# An antibody Fv against the loader and inhibitor of G40P protein

The starting design was an antibody Fv whose loops lay across an acidic, largely helical face of the loader and inhibitor of G40P protein.

Target sequence: MDSTEIISQLIQRRKDLHPDDPAIQEIWNEMVEVLKDNEEKTISLFNSSSKEELYWLSEIFEDLSFEFQSKKLIDCLLELQEKSPDIDMEDDILYAKESMNNDQ

Starting design: VH: QVQLVQSGAEVKKPGSSVKVSCKASGYTFIRFATSWVRQAPGQGLEYLGIILPRLGVANYNEKFKGRVTITADKSTSTAYMELSSLRSEDTAVYYCAREGGKRSKGGGHLEVWGQGTMVTVSS VL: DVVMTQSPLSLPVTLGQPASISCRSSQSLDEFPFEIDFYWFQQRPGQSPRRLIYKVSDRDSGVPDRFSGSGSGTDFTLKISRVEAEDVGVYYCMQKLQRPRTFGQGTKLEIK

Structure prediction before any mutation:
């Protein structure tokens, strides 16, 4: 099963949960495990994602920023915000920036 | 319901260190960033830094680089701020605050502040 | 650091009258395509600060609608349409655009 199919299934599991459900943490960890191995593949996935998919994926922007320590990822997120300003990603992008070391 | 309770007032000598605790309750601690701000007597607000407890990542105001350490203990839902090499100008009330952003969709936007901790540095 | 300059620093107001507080940043806070990361805080005597306004103009839960925020670029304003006794305190603006986050020096609102 490729990364796109796995991520789609994880989003379906996530969207059915109450915001306070402790199972959300496990879903976030699984999403990060699928994506953390390849930054270029992650950026490609984000760029091809629908607004609904981005809404849920934004919850792990900070985790991926921590994993990659990459300005390229941050630039990708800024472009996504420009294209889709109405899906509540601004704070998630703020914390993605906060997850970067100052030396970057 | 949502509450941040800080440790009690401290009197310190110059050159020593202080560690202030900030115990969170009424919310899922790792879902929110916690920031630290201080206020010298009769003065304004000054930002110290922030911690993202899920990742254990902290960032600091460069003014305090090397003297401030901000940490979190997920098991006790408690954030800590330690300031070393204390000087008389570090005399202030130190506040923790839960950031008003959200880490999961459907979460709240409210910003909540602790009651403050007076730290007095005098010889 | 981005310097936030408030005026006036002292604001005596008659009960029931409007009040206006200005905050000017040393550089533009416009952050296309984001909403401006600009905030207003209230600190009543003897209390912790409380966020009133986020993203320039959005009121936090429980903040009365007599408080309103506006502005862009370098110039921002907090208005109180009718000052009440409970509004006494010090008001601070703040930006999160650049590290470190910085506050204005404060405006002390008093009933005259």
């Amino acid at each position: 099963m490729d990364s796109t199919e796995i991520i789609s299934q994880l989003i379906q599991r996530r969207k059915d949960l109450h915001p306070d459900d402790p199972a959300i943490q496990e879903i976030w960890n699984e999403m990060v495990e699928v994506l953390k191995d390849n930054e270029e593949k992650t950026i490609s996935l984000f760029n091809s994602s629908s607004k609904e998919e981005l809404y849920w994926l934004s919850e792990i922007f900070e985790d991926l920023s921590f994993e990659f320590q990459s300005k390229k990822l941050i630039d990708c997120l800024l472009e996504l915000q420009e294209k889709s300003p109405d899906i509540d990603m601004e704070d998630d992008i703020l914390y993605a920036k906060e997850s970067m070391n100052n030396d970057q | 319901q949502v509450q941040l309770v800080q440790s009690g007032a401290e009197v310190k000598k110059p050159g020593s260190s202080v560690k202030v605790s900030c115990k969170a309750s009424g919310y899922t601690f790792i879902r929110f960033a916690t920031s630290w701000v201080r206020q010298a007597p009769g003065q304004g607000l000054e930002y110290l830094g922030i911690i993202l407890p899920r990742l254990g990542v902290a960032n600091y105001n460069e003014k305090f680089k090397g003297r401030v350490t901000i940490t979190a203990d997920k098991s006790t839902s408690t954030a800590y701020m330690e300031l070393s090499s204390l000087r008389s100008e570090d005399t202030a009330v130190y506040y923790c605050a839960r950031e008003g952003g959200k880490r999961s969709k459907g979460g709240g936007h409210l910003e909540v502040w602790g009651q403050g901790t007076m730290v007095t540095v005098s010889s | 650091d981005v310097v936030m300059t408030q005026s006036p620093l002292s604001l005596p107001v008659t009960l029931g009258q409007p009040a206006s507080i200005s905050c000017r940043s040393s550089q533009s806070l416009d952050e296309f395509p984001f909403e401006i990361d600009f905030y207003w805080f209230q600190q009543r005597p003897g209390q912790s600060p409380r966020r009133l306004i986020y993203k320039v103009s959005d009121r936090d839960s429980g903040v009365p609608d007599r408080f309103s925020g506006s502005g862009s670029g370098t110039d921002f304003t907090l208005k109180i349409s009718r000052v009440e006794a409970e509004d006494v305190g010090v008001y601070y603006c703040m930006q999160k655009l650049q590290r470190p986050r910085t506050f204005g020096q404060g405006t002390k609102l008093e009933i005259k």

Heavy-chain Lys105, in CDR-H3, lay against target Tyr55, Trp56 and Glu59 and paired with target Asp92. Heavy-chain Arg31, Arg54, Lys102 and Arg103 formed salt bridges with target Asp20, Asp63, Asp88 and Glu62, respectively. Aliphatic side chains of CDR-H2 covered target Phe66 and Tyr95, while the light chain met the stretch from target Leu78 to Asn102.

Numbering is sequential along each chain and follows no antibody scheme. All structures and effects on binding were computational predictions, not measurements. Each trial was compared with the parent sequence, the best design at that point.

## CDR-H2 and the light-chain loops

Trial 1 combined heavy-chain L55V with light-chain R99K, and its affinity was estimated to be higher than that of the parent sequence. The smaller valine kept leucine's contacts with target Glu62 and Phe66. Lysine only brushed target Glu98 and Asn102, where arginine had made a salt bridge and a hydrogen bond, while heavy-chain Arg103 gained contact with target Tyr95. Neither mutation could be credited alone, and both were carried forward.

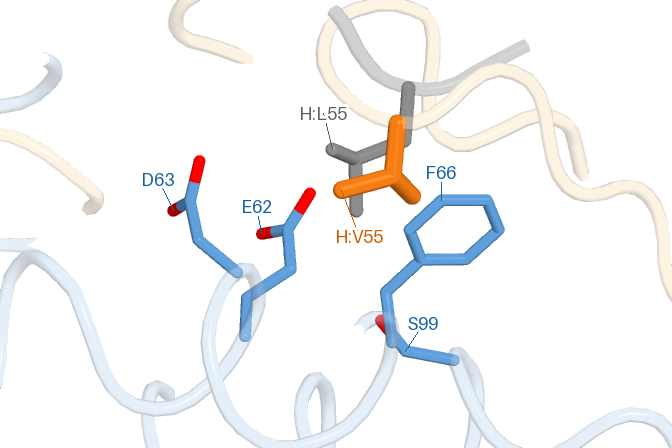
Heavy-chain L55V, with the old side chain gray, the new one orange, and target Glu62, Asp63, Phe66 and Ser99 blue. The close-ups each come from a single predicted structure, whose polar contacts are dashed; the discussion ignores those that don't recur across predictions.

In trial 2, light-chain D58N and P100Q were predicted to weaken recognition. Neither position held a steady target contact before or after, yet the pose shifted and heavy-chain Leu52 left target Tyr95 and Glu98. Losing proline may have loosened CDR-L3, but direct contacts offered no explanation. Both mutations were dropped.

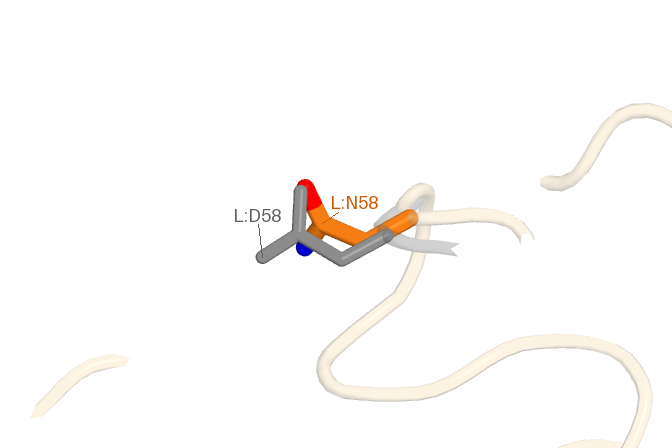
Light-chain D58N, with no target residue near enough to draw.

Trial 3, heavy-chain E99F with light-chain E35H, was predicted to give a far looser binder and was discarded. The heavy-chain glutamate had hydrogen-bonded to target Tyr95, which a phenyl ring cannot do in the same way. The light-chain glutamate had made a backbone hydrogen bond to target Glu90 despite their like charges. The variant could not be placed reliably, so its contacts were unknown.

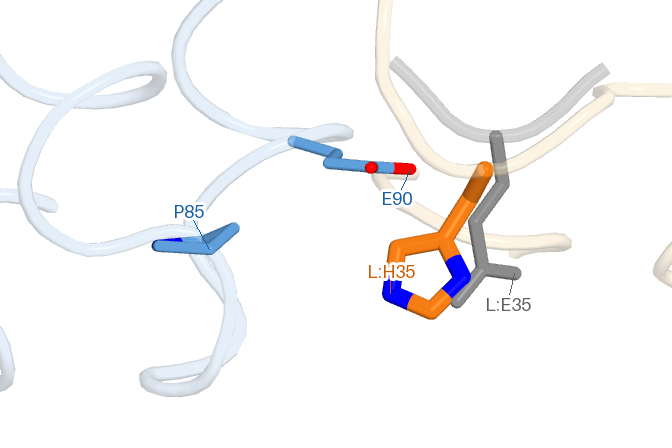
Light-chain E35H, laid onto the earlier pose beside target Pro85 and Glu90.

## The salt bridges and their surroundings

The heavy-chain K102F variant of trial 4 was predicted to bind less avidly than the parent sequence and was not kept. Lysine's salt bridge to target Asp88 gave way to a glancing contact with target Asp92, and neighbouring heavy-chain Arg103 lost its hold on target Glu62 and Tyr95. This acidic patch appeared to suit a positive charge better than a neutral ring.

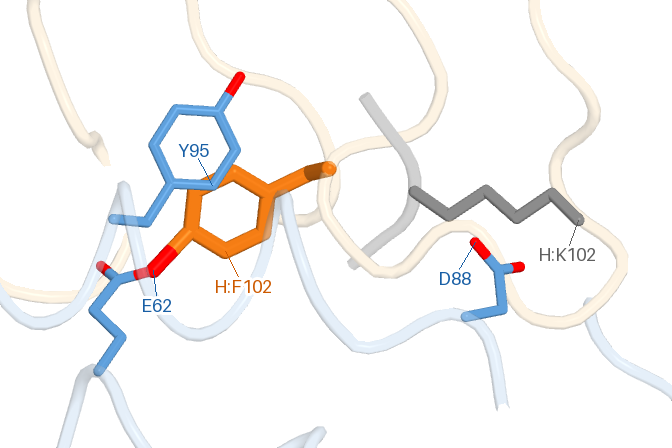
Heavy-chain K102F with target Glu62, Asp88 and Tyr95.

Trial 5 paired heavy-chain V57Y with light-chain K55R, and estimated affinity fell far below that of the parent sequence. Valine had rested on target Phe66 and Ser99, and lysine had paired with target Glu90. No dependable pose emerged for the larger replacements, so the loss could not be assigned to either. Neither was retained.

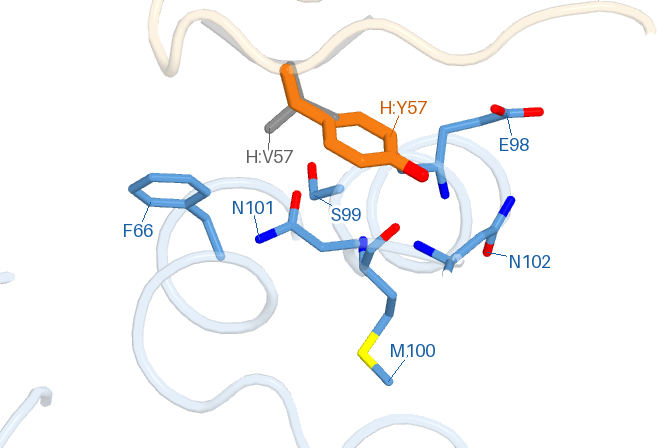
Heavy-chain V57Y, laid onto the earlier pose near target Phe66, Glu98 and Ser99.

With heavy-chain F32Y in trial 6, recognition was expected to improve. Neither ring at this CDR-H1 position touched the target steadily, although light-chain Lys99 gained a salt bridge to target Glu98. The added hydroxyl presumably acted indirectly, in a way the contacts did not reveal. The mutation joined the parent sequence.

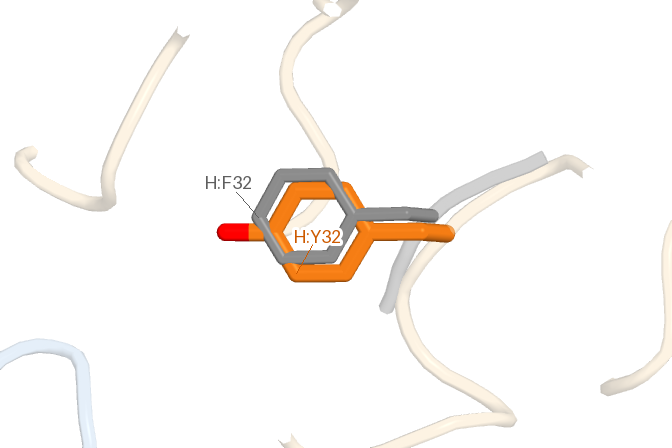
Heavy-chain F32Y, with no target residue within drawing distance.

Trial 7, heavy-chain R103I, was predicted to give a looser binder and was set aside. Arginine had paired with target Glu62 and lain against target Tyr95, whereas isoleucine only grazed target Trp28 and Glu59. A new hydrogen bond from heavy-chain Asn59 to target Glu98 apparently did not make up for the lost charge and reach.

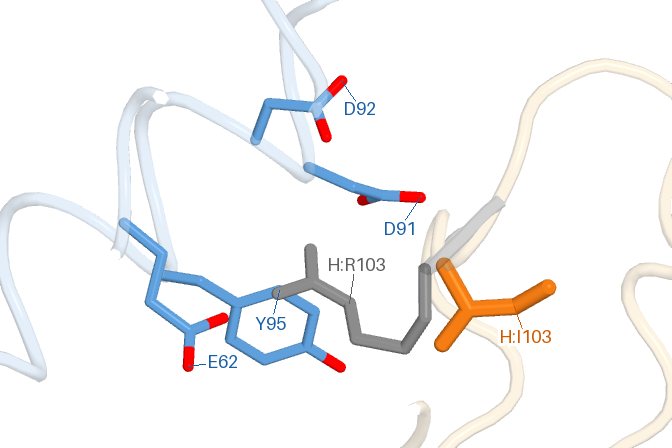
Heavy-chain R103I with target Glu62, Asp91, Asp92 and Tyr95.

## CDR-H2 and the surrounding loops

In trial 8, heavy-chain R54Y with light-chain P33K was expected to bind far less avidly than the parent sequence. Arginine had touched target Trp28, hydrogen-bonded to the backbone of target Glu59 and paired with target Asp63; tyrosine simply rested on target Glu62. Proline's packing against target Gln81 and Glu82 was replaced by faint lysine contacts elsewhere. The pose shifted, heavy-chain Arg31 lost its hydrogen bonds to the target backbone, and the pair was rejected.

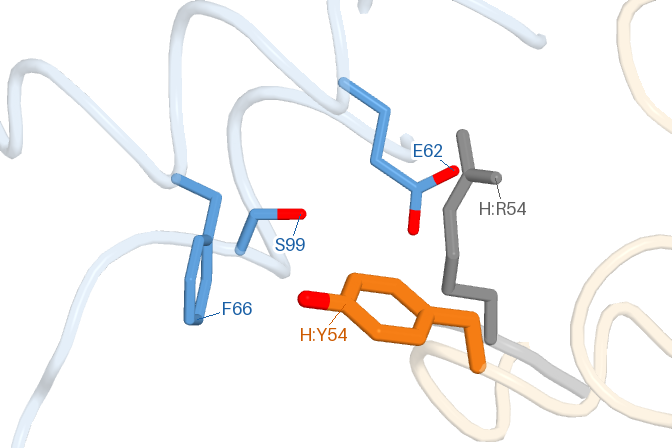
Heavy-chain R54Y near target Glu62, Phe66 and Ser99, with the old binder laid onto the new pose.

Trial 9 introduced heavy-chain R54G and light-chain F34W, and its affinity was estimated to be far lower than that of the parent sequence. Glycine removed the side chain that paired with target Asp63, while tryptophan enlarged a ring seated against target Leu78, Glu90 and Ile93. The variant had no reliable placement and was dropped. Both replacements of heavy-chain Arg54 suggested that it mattered, though neither was tested alone.

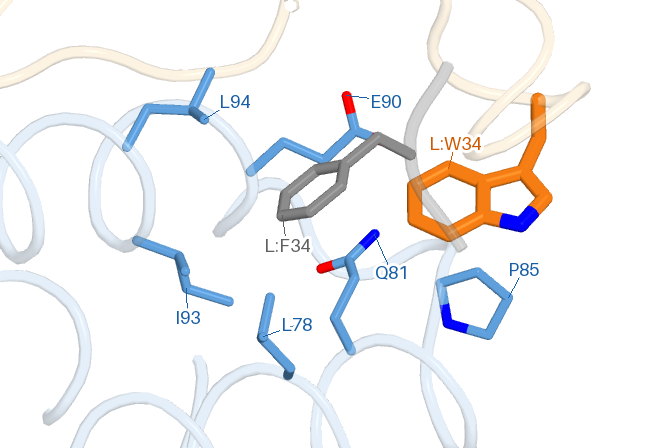
Light-chain F34W, laid onto the earlier pose among target Leu78, Gln81, Glu90 and Ile93.

With heavy-chain L52F and G106D in trial 10, recognition was predicted to deteriorate sharply. Phenylalanine kept leucine's contacts with target Tyr95 and Glu98 but not those with Glu62 and Ser99. Aspartate, like glycine before it, scarcely met the target, and heavy-chain Arg103 lost its salt bridge. A poorly fitting ring or an added negative charge near an acidic surface could have been responsible. Neither mutation was kept.

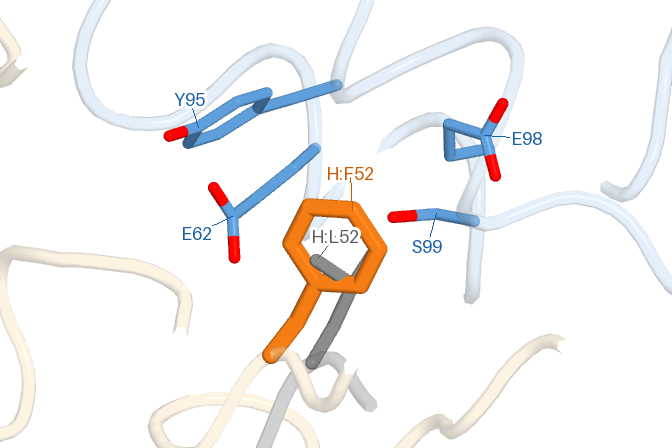
Heavy-chain L52F with target Glu62, Tyr95, Glu98 and Ser99.

Trial 11, heavy-chain R103W with S104H, was modelled as a far looser binder and was discarded. Tryptophan found no steady contact to replace arginine's with target Glu62 and Tyr95. Histidine touched target Pro19 and Trp28 but lacked serine's hydrogen bond to the Pro19 backbone. The result agreed with trial 7 on the apparent value of arginine, although histidine may have added to the loss.

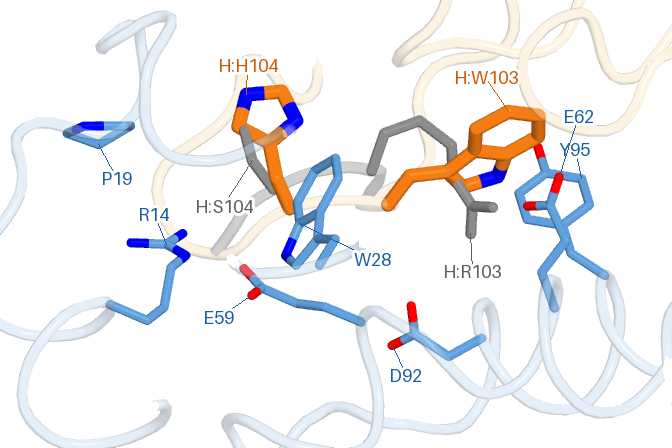
Heavy-chain R103W and S104H with target Pro19, Trp28, Glu62 and Tyr95.

The heavy-chain V57T variant of trial 12 was expected to bind far less avidly than the parent sequence, which stayed in place. Threonine has nearly the shape of valine but exchanges a methyl group for a hydroxyl, and this alone left no trustworthy pose. The spot against target Phe66 and Ser99 therefore seemed to need a nonpolar side chain.

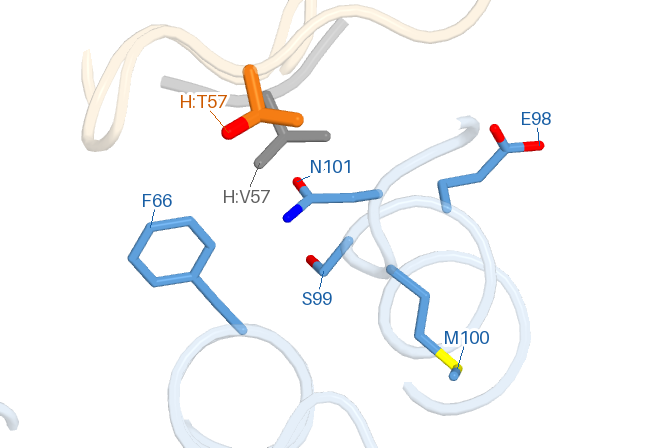
Heavy-chain V57T, laid onto the earlier pose beside target Phe66, Glu98 and Ser99.

## CDR-H3 and the light-chain flank

Trial 13 combined heavy-chain V55L and K105R, and its estimated affinity was lower than that of the parent sequence. The restored leucine kept valine's contacts and added target Asp63. Lysine had lain against target Tyr55 and Trp56 and bonded to target Ser58, the Asp88 backbone and Asp92, but arginine held no steady contact. Positive charge alone thus seemed insufficient to occupy this site. Both mutations were dropped.

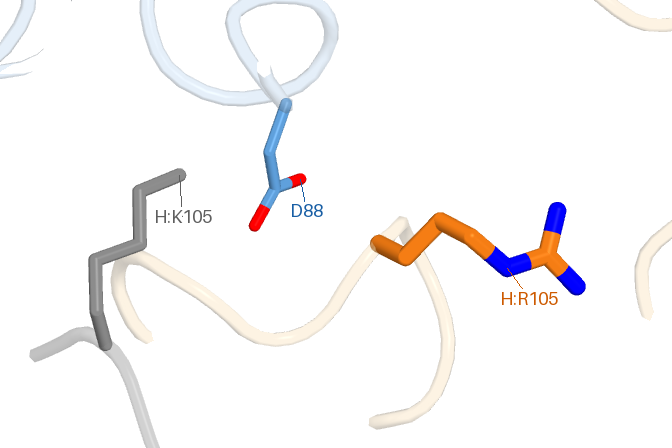
Heavy-chain K105R near target Asp88, with the old binder laid onto the new pose.

In trial 14, heavy-chain K105Y and light-chain F34M were predicted to impair recognition and were not retained. Tyrosine likewise kept none of lysine's network. Methionine preserved phenylalanine's contacts and added target Gln81 and Leu94, which made the vacated lysine site the more plausible cause.

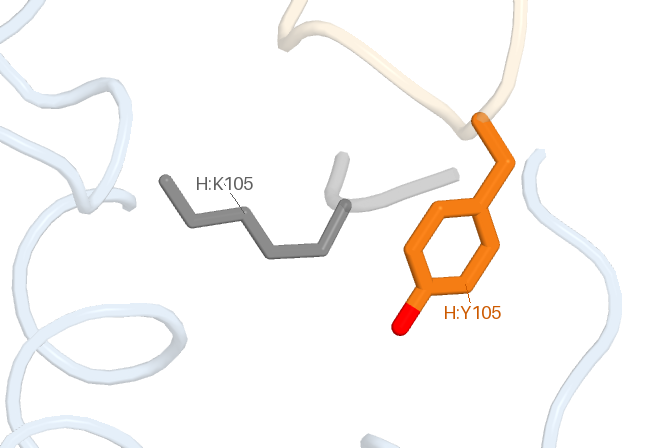
Heavy-chain K105Y, with the old binder laid onto the new pose and no target residue close enough to draw.

Trial 15, light-chain D37N with K99R, was predicted to give a tighter binder than the parent sequence. Aspartate had only grazed target Leu94, and asparagine made no steady contact. The restored arginine traded lysine's salt bridge for hydrogen bonds to target Asn102 and the backbone of target Lys97, Glu98 and Met100. A guanidinium group suits the exposed carbonyls at a helix end, and removing a negative charge may also have helped. Their shares could not be separated, and both were carried forward.

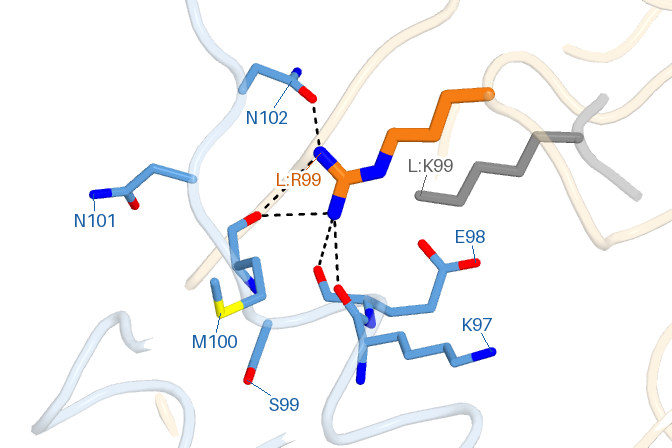
Light-chain K99R with target Lys97 through Asn102.

The heavy-chain G101L variant of trial 16 was expected to bind far less avidly than the parent sequence and was rejected. Glycine had lightly touched target Asp91 and Tyr95, whereas leucine met target Ile24 and Trp28 in a shifted pose that cost CDR-H2 some packing. The earlier arrangement probably had no room for a bulky side chain here, or depended on glycine's flexibility.

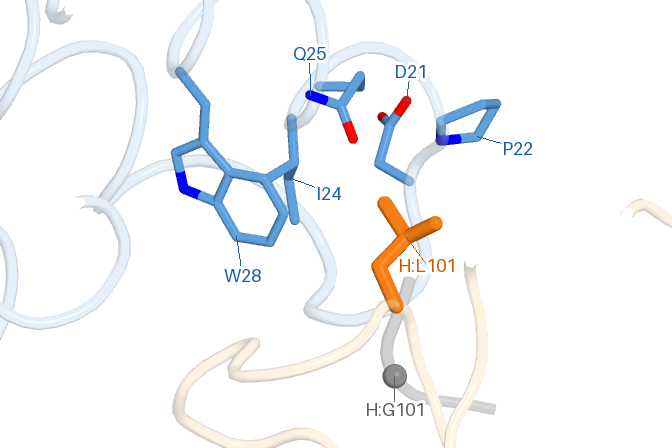
Heavy-chain G101L near target Ile24, Gln25 and Trp28, with the old binder laid onto the new pose.

Trial 17 paired heavy-chain H109N with light-chain R101N, and its affinity was estimated to be below that of the parent sequence. The heavy-chain position had no steady target contact in either form. The light-chain mutation removed a salt bridge to target Glu98, and heavy-chain Lys102 also parted from target Asp88. These lost charge pairs plausibly explained the decline, and neither mutation was kept.

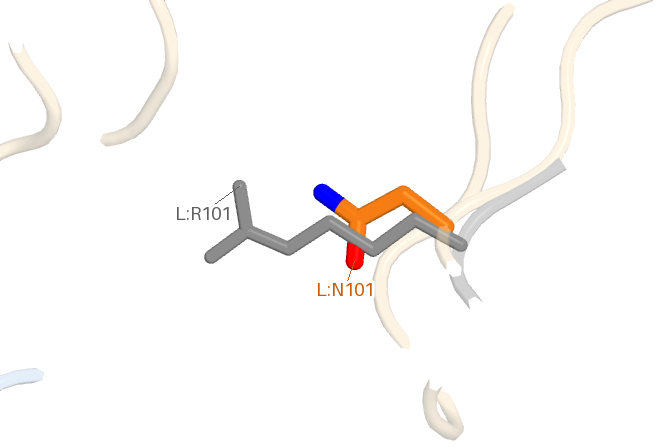
Light-chain R101N, with the old binder laid onto the new pose and no target residue in drawing range.

## The whole interface

The best design was that of trial 15. It differed from the start by heavy-chain F32Y and L55V and light-chain D37N, light-chain position 99 having returned to arginine. It was predicted to bind far better than the starting design, and its interface was modelled with confidence.

Final design: VH: QVQLVQSGAEVKKPGSSVKVSCKASGYTFIRYATSWVRQAPGQGLEYLGIILPRVGVANYNEKFKGRVTITADKSTSTAYMELSSLRSEDTAVYYCAREGGKRSKGGGHLEVWGQGTMVTVSS VL: DVVMTQSPLSLPVTLGQPASISCRSSQSLDEFPFEINFYWFQQRPGQSPRRLIYKVSDRDSGVPDRFSGSGSGTDFTLKISRVEAEDVGVYYCMQKLQRPRTFGQGTKLEIK

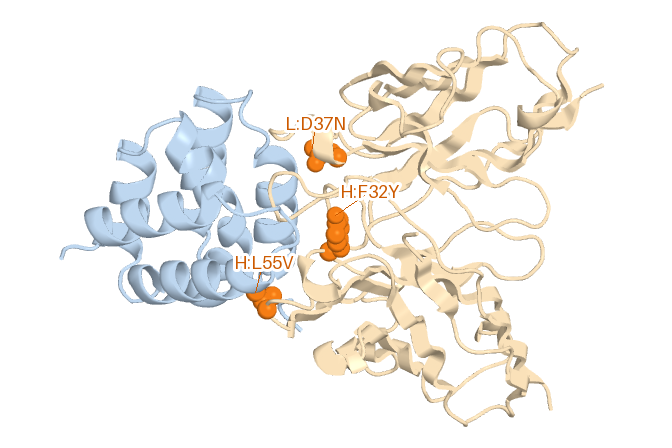
The final complex, with the target pale blue, the binder pale orange and the side chains that differ from the start as orange spheres.

The predictions favored well-placed positive charges against this acidic face: heavy-chain Lys102 at target Asp88, heavy-chain Arg103 at target Glu62 and Tyr95, and, on the evidence of paired mutations, heavy-chain Lys105 at target Asp92 and heavy-chain Arg54 at target Asp63. Paired mutations also supported light-chain Arg99 and Arg101 around target Glu98.

Beside these charges, the predictions favored aliphatic side chains at heavy-chain positions 52, 55 and 57 over target Phe66 and Tyr95, with glycine at heavy-chain 101 and tyrosine at heavy-chain 32. They argued against neutralizing the basic contacts, replacing heavy-chain Lys105 even with arginine, making heavy-chain position 57 polar, or adding bulk at heavy-chain Gly101.